# Tuning a minibinder against an Aminobacter AraC/XylS-type protein

The target was an HTH araC/xylS-type domain-containing protein from Aminobacter.

Target sequence: MSSPFRPAAAGRLGNNDVAKRLTLLRLGRIGGVLQFIDANLHRPDLDLALLMQQFRMSRAHLYRMFAGDGGVRAVIRDRRLNAAYRQLLSHQGKTGSITSIAHRLGFSSSNQFLRAFREQFGVTPSEVRHEGMSIGERGLQAHLRKVKR

Starting binder: SSKELKKFAKRMERRIKRLAKAKSPEEFVDEAEELAKEIKEKLKKLPGFLRSPLKEFFQDAFLRAASEFVRRNQ

Structure prediction before any mutation:
């Protein structure tokens, strides 16, 4: 307790500024992990073990990092599904099989892809491909009618 | 409509990008939390078809703004 040069700024500025700096550093690490995930969605070996090796992070650390999102596996799946959704809306997504889109995005089973896609979005990949932006308006209108009942 | 939602997303993205010009980490985080609450309230009214891709879009925008803030203040 007798430090002759205890930093008055650190002690009197309070821990709020330090906590906010730590929050920003944590967000930077999260961003790096997500950027790597997004660049590697095509890889069948994109999983918790790959992230642990790539970032030198423990299983517990990665679990805590994404706990609010349901864990690393859920984050990867959700990003793959959102990427598939964007491809189906694009002009390039109007061609080719839905099965090939799923495979390119790291899904090993087209049936698992179709179920996960419907669970995530409430619509099928075929519906998104054929209806495009109008499926969004129809879905919103149907959602609002359900809420009003 | 989807056009109104697209305008909302562009407006929010611009507000998120301005966070990188915050004067302090406290200003950045406090303003980001307030903005995130506004976005969360809008998104919870949406079906999953719209909510899921927009949630990802905004999450990525916040992370980019945080990265840029750190870069500018190093």
């Amino acid at each position: 307790m007798s430090s002759p040069f205890r930093p008055a700024a650190a002690g009197r500025l309070g821990n709020n500024d330090v906590a906010k700096r730590l929050t920003l550093l944590r967000l930077g690490r999260i961003g790096g992990v997500l950027q790597f995930i997004d660049a590697n969605l095509h890889r069948p070996d994109l999983d918790l073990a790959l992230l642990m090796q790539q970032f030198r992070m423990s299983r517990a650390h990665l679990y805590r990092m994404f706990a609010g999102d349901g864990g690393v596996r859920a984050v990867i799946r959700d990003r793959r599904l959102n990427a598939a959704y964007r491809q189906l809306l694009s002009h390039q997504g109007k061609t080719g099989s839905i099965t090939s889109i799923a495979h390119r995005l790291g899904f090993s089973s087209s049936n698992q892809f179709l179920r996960a896609f419907r669970e995530q979005f409430g619509v099928t990949p075929s519906e998104v491909r054929h209806e495009g932006m109008s499926i969004g308006e129809r879905g919103l209108q149907a959602h609002l009618r359900k809420v009003k009942r | 409509s989807s056009k109104e939602l697209k305008k909302f997303a562009k407006r929010m993205e611009r507000r998120i990008k301005r966070l990188a010009k915050a004067k302090s980490p406290e200003e950045f985080v406090d303003e980001a939390e307030e903005l995130a609450k506004e976005i969360k309230e809008k998104l919870k009214k949406l079906p999953g078809f719209l909510r899921s891709p927009l949630k990802e879009f905004f999450q990525d925008a916040f992370l980019r703004a945080a990265s840029e803030f750190v870069r500018r203040n190093q």

Every structure and binding outcome here was predicted by computation, not measured.

## Candidate 1

Lys45Ser + Ser52Thr was expected to weaken binding drastically. Lys45 had hydrogen-bonded through backbone to the target's His143, and Ser52 had bonded to the target's Asn82 and Gln120. Threonine's extra methyl may have crowded that spot, but the candidate could not be placed reliably on the target, so the cause remained uncertain. The starting design stayed the incumbent.

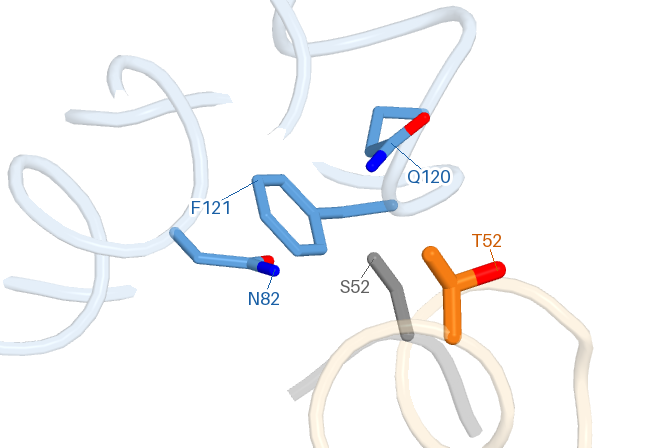
Ser52Thr, overlaid on the earlier pose, with the old side chain gray, the new one orange and target residues Asn82, Gln120 and Phe121 blue. The close-ups each come from a single predicted structure, whose polar contacts are dashed; the text follows the consensus of the predictions, so the two can differ.

## Candidate 2

In the model, Lys3Glu + Glu56Gln made the binder stickier. Glu56 had formed salt bridges with the target's Arg79 and Arg86, but also sat near its negative Asp38. Neutral glutamine gave up the bridges while still touching Arg79 and hydrogen-bonding to Asn82. Relief from repulsion may have outweighed the loss, though Lys3Glu, without a lasting contact, could have helped indirectly. Both substitutions were carried forward.

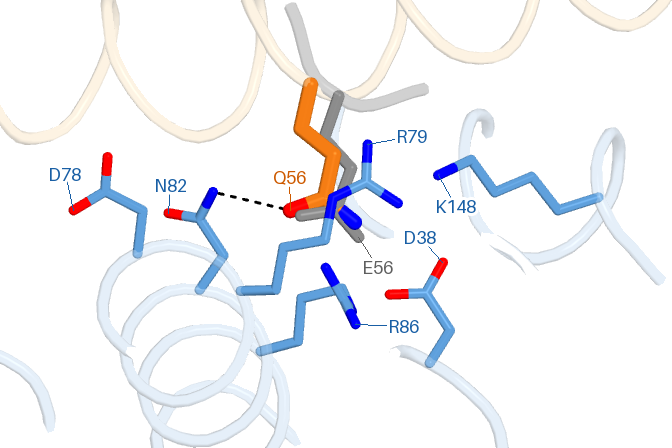
Glu56Gln with target residues Asp38, Arg79, Asn82 and Arg86.

## Candidate 3

With Gly48Gln + Phe49Arg, the binder was predicted to grip more tightly than the incumbent. Gly48 had only grazed the target, whereas glutamine hydrogen-bonded to the backbone of its Glu119 and lay against Gln120, Phe121 and Gly122. Arg49 lost phenylalanine's contacts with the target's Tyr85, but kept the backbone-to-backbone bond with Phe121 and added a salt bridge to Glu137. Either substitution might have helped, and both were kept.

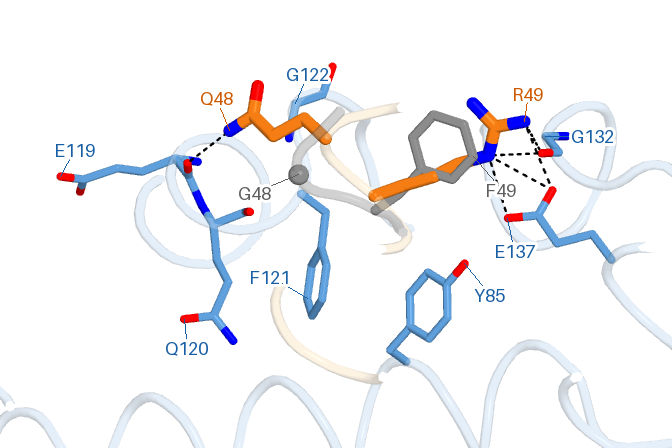
Phe49Arg and Gly48Gln with target residues Tyr85, Glu119, Phe121 and Glu137.

## Candidate 4

Next to the incumbent, Val29Trp + Gln56Trp bound far worse in the prediction. Trp29 spread from the target's Lys20 onto Pro7, Thr23, Leu24 and Leu27. Trp56 reached the target's Leu34 and Val75 but lost the hydrogen bond to Asn82. The binder's Asp30 also lost its salt bridge to target Lys20, suggesting that the bulky rings gained surface at the expense of polar pairings.

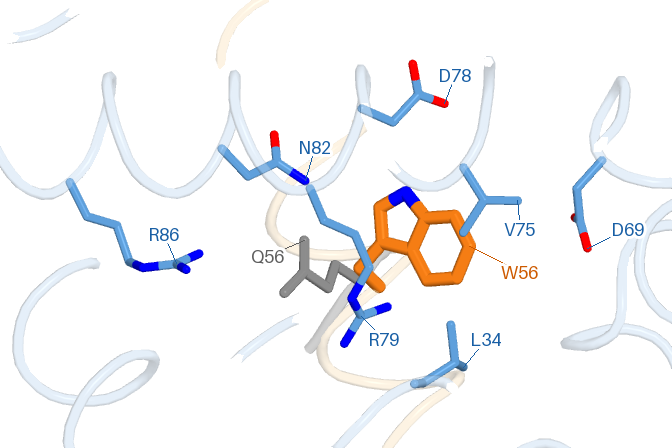
Gln56Trp with target residues Leu34, Val75, Arg79 and Asn82.

## Candidate 5

For Ile39Gln + Arg49Met + Ala66Arg, computed affinity was much lower than the incumbent's. Position 39 had no lasting target contact, and Met49 dropped the bridge to the target's Glu137 while retaining the Phe121 backbone bond. Arg66 put a long, charged side chain against the target's greasy Leu27 and Ile30, where alanine had touched Leu27. The binder shifted position, possibly to accommodate it.

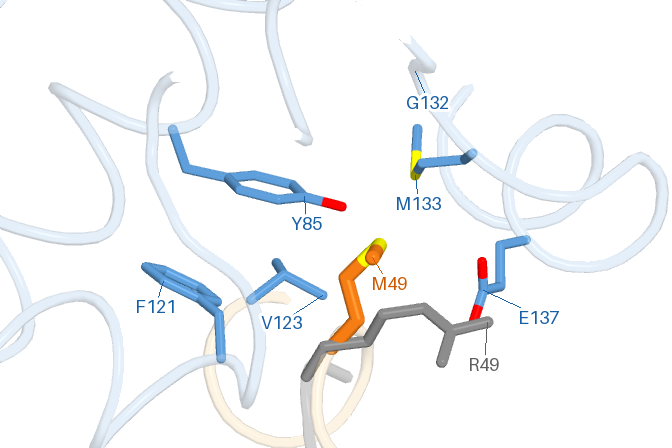
Arg49Met with target residues Tyr85, Phe121, Val123 and Glu137.

## Candidate 6

Asp30Asn + Gln48Lys + Phe57Trp came out roughly tied with the incumbent in predicted binding. Asn30 lost the salt bridge to the target's Lys20, while Lys48 preserved the bond to its Glu119 backbone. Trp57 stayed on the target's Leu144, bonded to that residue's backbone and reached Val147. Gains and losses may have cancelled, and the incumbent stood.

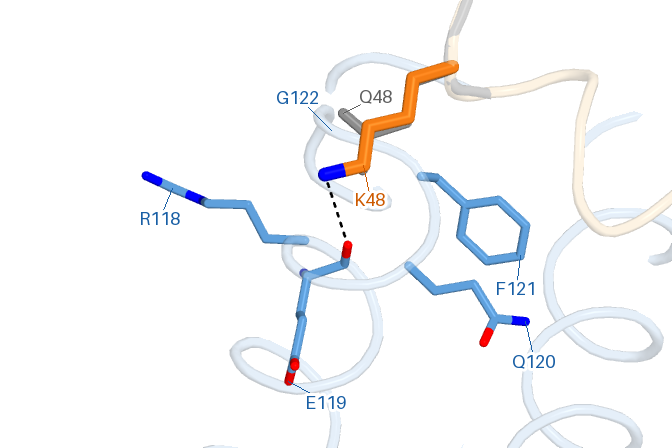
Gln48Lys with target residues Glu119, Phe121 and Gly122.

## Candidate 7

Ala32Glu + Ser52Leu was expected to weaken binding. Glu32 lost alanine's contact with the target's Phe5. Leu52 nestled against the target's Asp78, Asn82, Gln120 and Phe121, but without serine's hydrogen bonds. Together with the threonine result, this suggested a site suited to a very small polar residue, although neither replacement was tested alone.

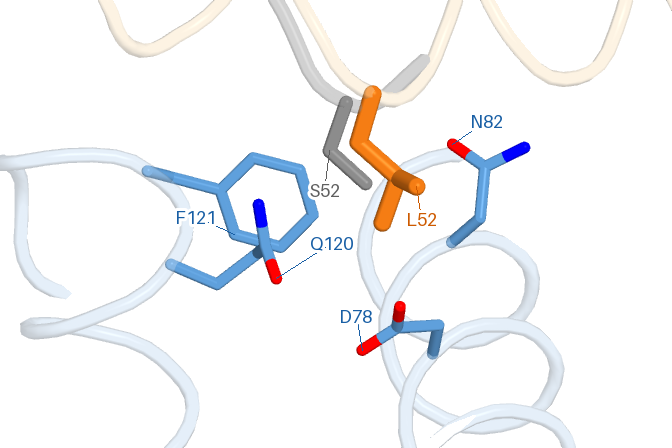
Ser52Leu with target residues Asp78, Asn82, Gln120 and Phe121.

## Candidate 8

Pro25Asp + Glu26Arg + Gln48Met left the modelled binder about as sticky as before. Asp25 formed a salt bridge with the target's Arg21, and Arg26 turned a repulsion from the target's Asp17 into another. Met48 still touched the target's Phe121 and Gly122 but lost the Glu119 bond. The new charge pairs brought no net gain, perhaps because water competes well for surface charges.

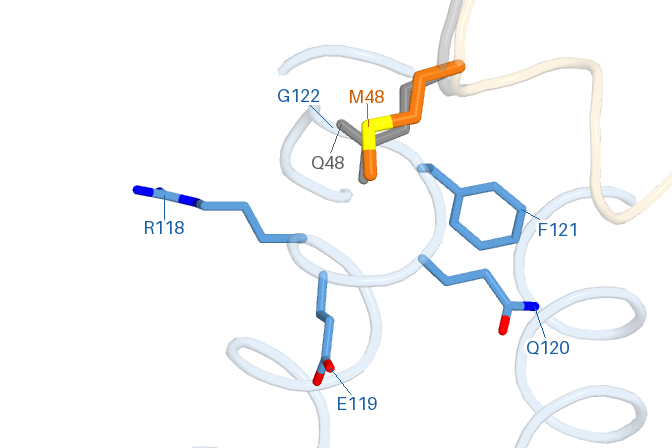
Gln48Met with target residues Glu119, Phe121 and Gly122.

## Candidate 9

With Pro25Gln + Leu43Val + Gln48Phe, the predicted grip was looser than the incumbent's. Proline had rested on the target's Lys20, Arg21 and Leu24, whereas Gln25 merely brushed that helix. Position 43 had no lasting contact. Phe48 lacked the bond to the target's Glu119, and the binder's Arg49 lost its backbone bond to target Phe121. Loosening at either patch could explain the decline.

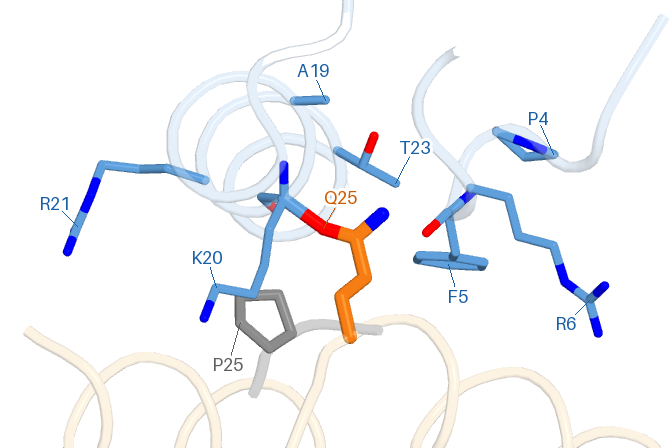
Pro25Gln with target residues Lys20, Arg21 and Thr23.

## Candidate 10

The Glu33Pro + Phe57Glu candidate was computed to bind about as well as the incumbent. Position 33 lost only a glancing touch on the target's Phe5. Glu57 exchanged packing on the target's Leu144 for a hydrogen bond to Gln141 and a salt bridge to Arg145, apparently a fair trade.

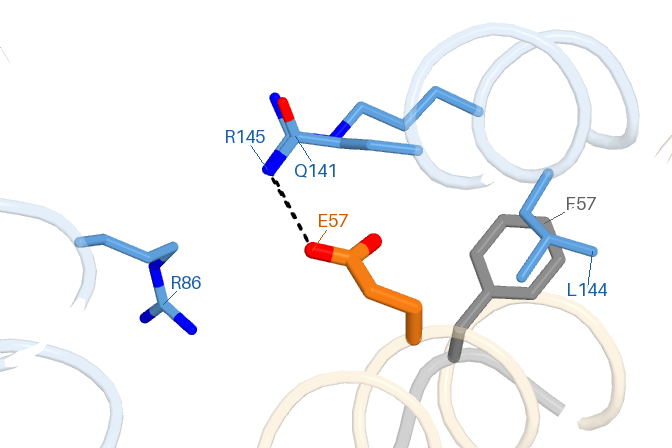
Phe57Glu with target residues Gln141, Leu144 and Arg145.

## Candidate 11

For Phe62Ile + Leu63Tyr + Gln74Met, predicted affinity was higher than the incumbent's. Position 62 had no lasting target contact either way. Tyr63 kept leucine's contacts with the target's Leu27, Ile30 and Gly31 and extended to Leu34. Met74 settled on the target's Arg21 and Leu25, where glutamine had found no steady hold, and the binder's Val70 gained contact with target Leu24 and Leu25.

Fuller coverage of this leucine-rich helix was a plausible explanation, though no substitution was isolated. All three entered the incumbent.

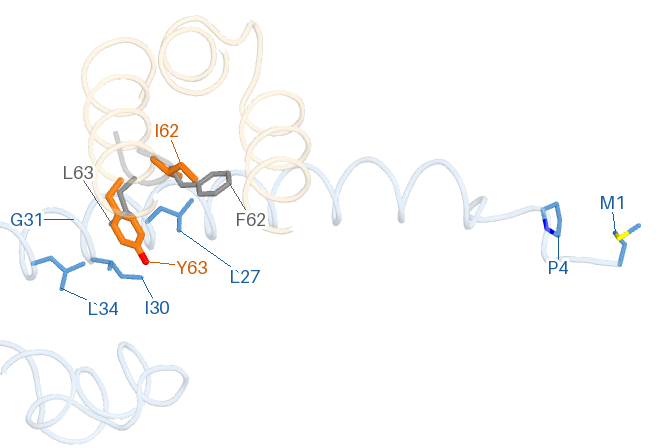
Leu63Tyr and Phe62Ile with target residues Leu27, Ile30, Gly31 and Leu34.

## Candidate 12

Arg49Lys + Phe57Tyr was about level with the incumbent in modelled binding. Lysine preserved both the salt bridge to the target's Glu137 and the backbone bond to Phe121. Tyrosine stayed on the target's Leu144 and added Val147. Similar chemistry seemed to do a similar job.

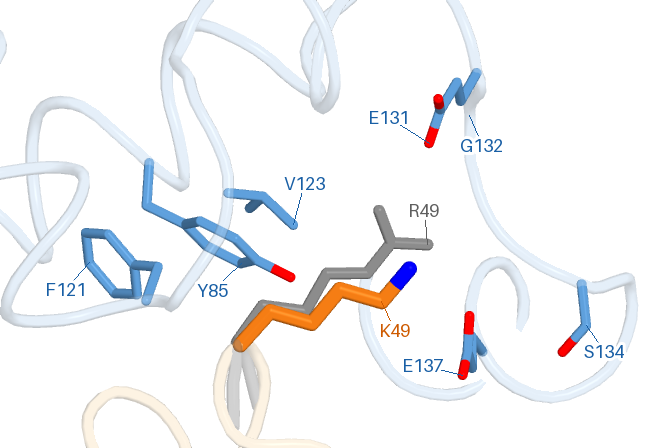
Arg49Lys with target residues Phe121, Val123 and Glu137.

## Candidate 13

Arg49Pro + Pro53Lys was expected to weaken binding severely. Proline has no backbone NH to donate, and Pro49 lost the backbone bond to the target's Phe121 along with the Glu137 bridge. Lys53 still touched the target's Tyr85 but no longer Phe121. The binder's Gln48 and Ser52 also lost bonds, to target Glu119 and Asn82 respectively, suggesting that the whole segment sat less well.

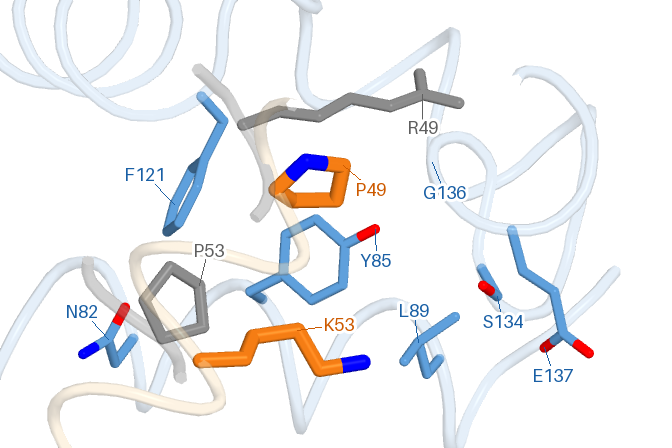
Arg49Pro and Pro53Lys with target residues Asn82, Tyr85, Phe121 and Glu137.

## Candidate 14

Lys42Phe + Ser67Gly + Phe69Trp made the modelled binder neither appreciably more nor less sticky. Position 42 had no lasting contact, Gly67 skimmed the target's Gly28 as serine had, and Trp69 rested on the target's Leu24 like phenylalanine. The larger ring found no new partner.

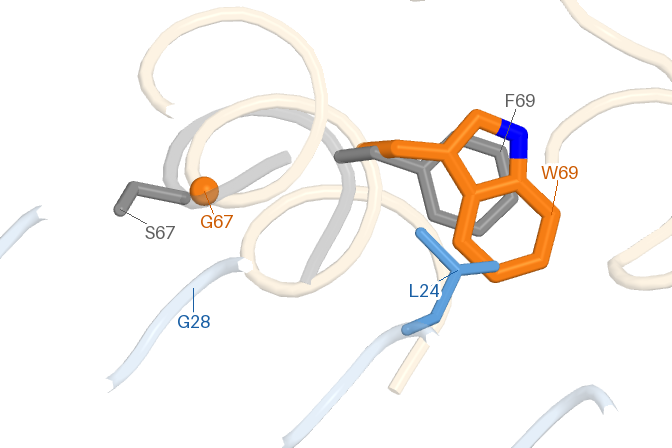
Phe69Trp and Ser67Gly with target residues Leu24 and Gly28.

## Candidate 15

With Lys6Phe + Arg64Glu, the binder was predicted to hold on about as tightly as the incumbent. Lys6 had only grazed the target's Gly139, while phenylalanine lay against its Leu140 and His143. Glu64 lost a faint contact with the target's Arg149. The contacts did not reveal why the added packing brought no benefit.

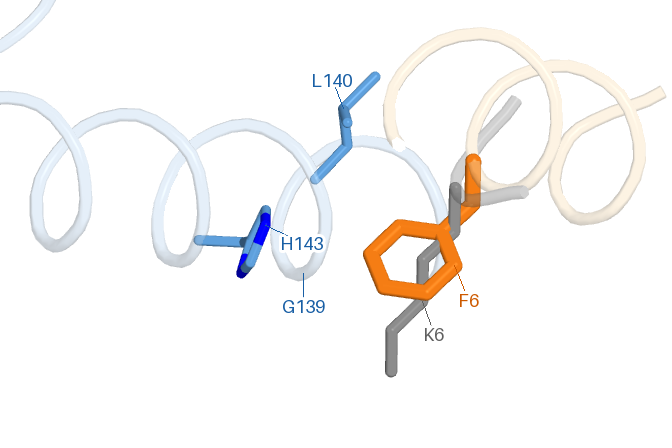
Lys6Phe with target residues Gly139, Leu140 and His143.

## Candidate 16

Arg49Met + Phe57Tyr bound about as well as the incumbent in the prediction. Tyr57 again touched the target's Leu144 and Val147. Met49 gave up the bridge to the target's Glu137, but kept the Phe121 backbone bond, gained a backbone bond to Tyr85 and reached Met133. The bridge therefore looked replaceable, which cast suspicion on Ile39Gln or Ala66Arg in candidate 5.

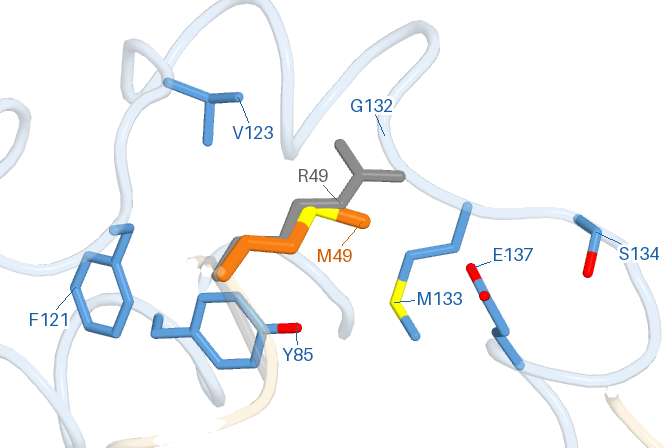
Arg49Met with target residues Tyr85, Phe121, Met133 and Glu137.

## Candidate 17

For Gln48Lys + Arg49Lys + Phe57Tyr, computed affinity was similar to the incumbent's. The lysines maintained the bonds to the target's Glu119, Phe121 and Glu137, though contacts with Gly122 and Val123 lapsed. Tyr57 once more reached the target's Val147. Combining substitutions from earlier ties uncovered no hidden gain.

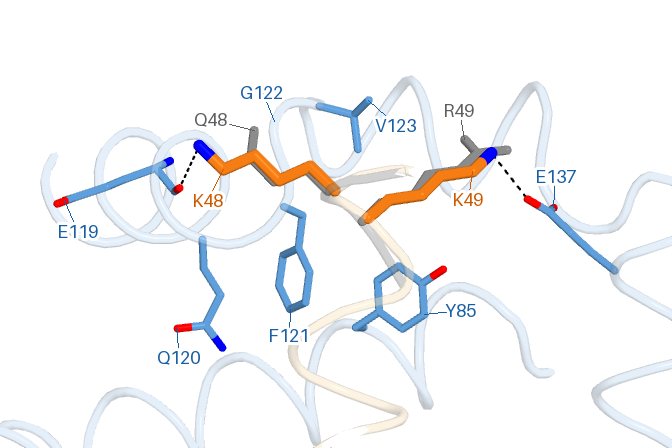
Arg49Lys and Gln48Lys with target residues Glu119, Phe121 and Glu137.

## Candidate 18

Glu13His + Gln48Leu roughly drew with the incumbent in predicted binding. His13 swapped a hydrogen bond to the target's His143 for contact with Val147. Leu48 lost the bond to the target's Glu119 but stayed on Phe121 and Gly122. The binder's Arg49 picked up bonds to target Tyr85 and the Gly132 backbone, perhaps compensating.

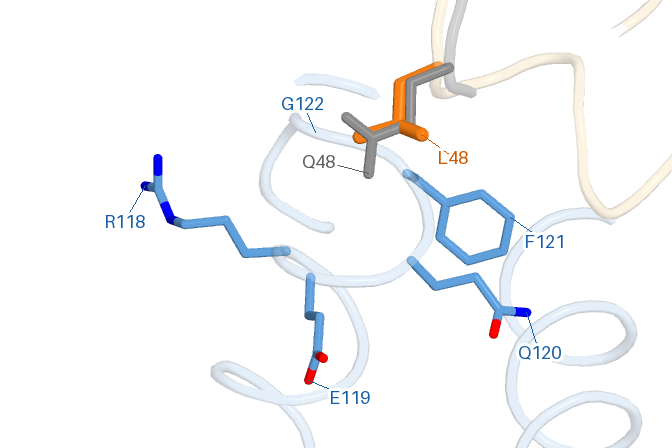
Gln48Leu with target residues Glu119, Phe121 and Gly122.

## Candidate 19

Lys10Glu + Arg64Lys + Phe69Tyr was expected to leave binding essentially unchanged. Positions 10 and 64 lost only fleeting contacts with the target's His143 and Arg149. Tyr69 sat on the target's Leu24 as phenylalanine had, with no evident partner for its hydroxyl.

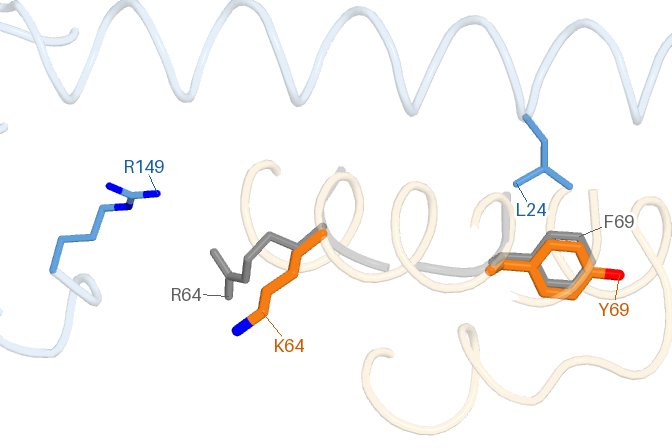
Phe69Tyr and Arg64Lys with target residues Leu24 and Arg149.

## What the predictions favored

Candidate 11 was the best design overall, carrying Lys3Glu + Gly48Gln + Phe49Arg + Glu56Gln + Phe62Ile + Leu63Tyr + Gln74Met. It was predicted to bind far better than the start, with a confidently modelled interface.

Final binder: SSEELKKFAKRMERRIKRLAKAKSPEEFVDEAEELAKEIKEKLKKLPQRLRSPLKQFFQDAIYRAASEFVRRNM

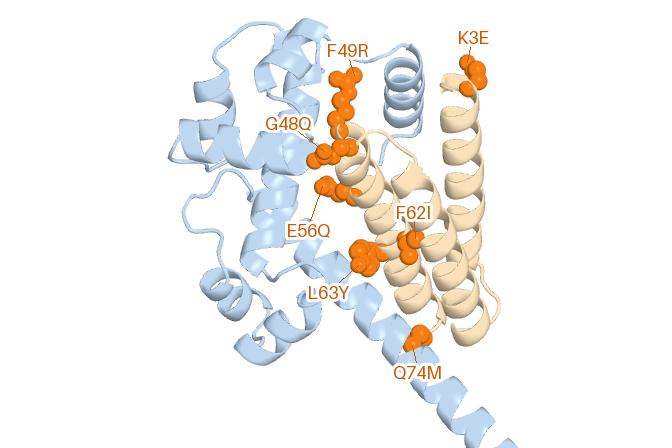
The final complex, with the target pale blue, the binder pale orange and side chains that differ from the start as orange spheres.

Along the target's helix from Lys20 to Leu34, the predictions favored broad, mostly hydrophobic coverage. The binder supplied it through Pro25, Phe28, Val29, Tyr63, a small Ala66, an aromatic residue at 69, Val70 and Met74.

Around the target's Arg79 and Asn82, they favored a small hydrogen-bonding serine at binder position 52 and a neutral glutamine at 56, with the binder's Asp60 still pairing with Arg79. At the target's Phe121, they favored packing from the binder's Pro53 and a backbone hydrogen bond from position 49, where arginine, lysine and methionine all served. Binder position 48 accepted glutamine, lysine, methionine or leucine, and 57 took aromatics or glutamate.

Because substitutions always came in groups, the warnings are inferences. The predictions argued against enlarging the binder's Ser52, putting tryptophans at 29 and 56 or arginine at 66, replacing Pro53 with lysine, and any change, such as proline at 49, that breaks the backbone bond to the target's Phe121.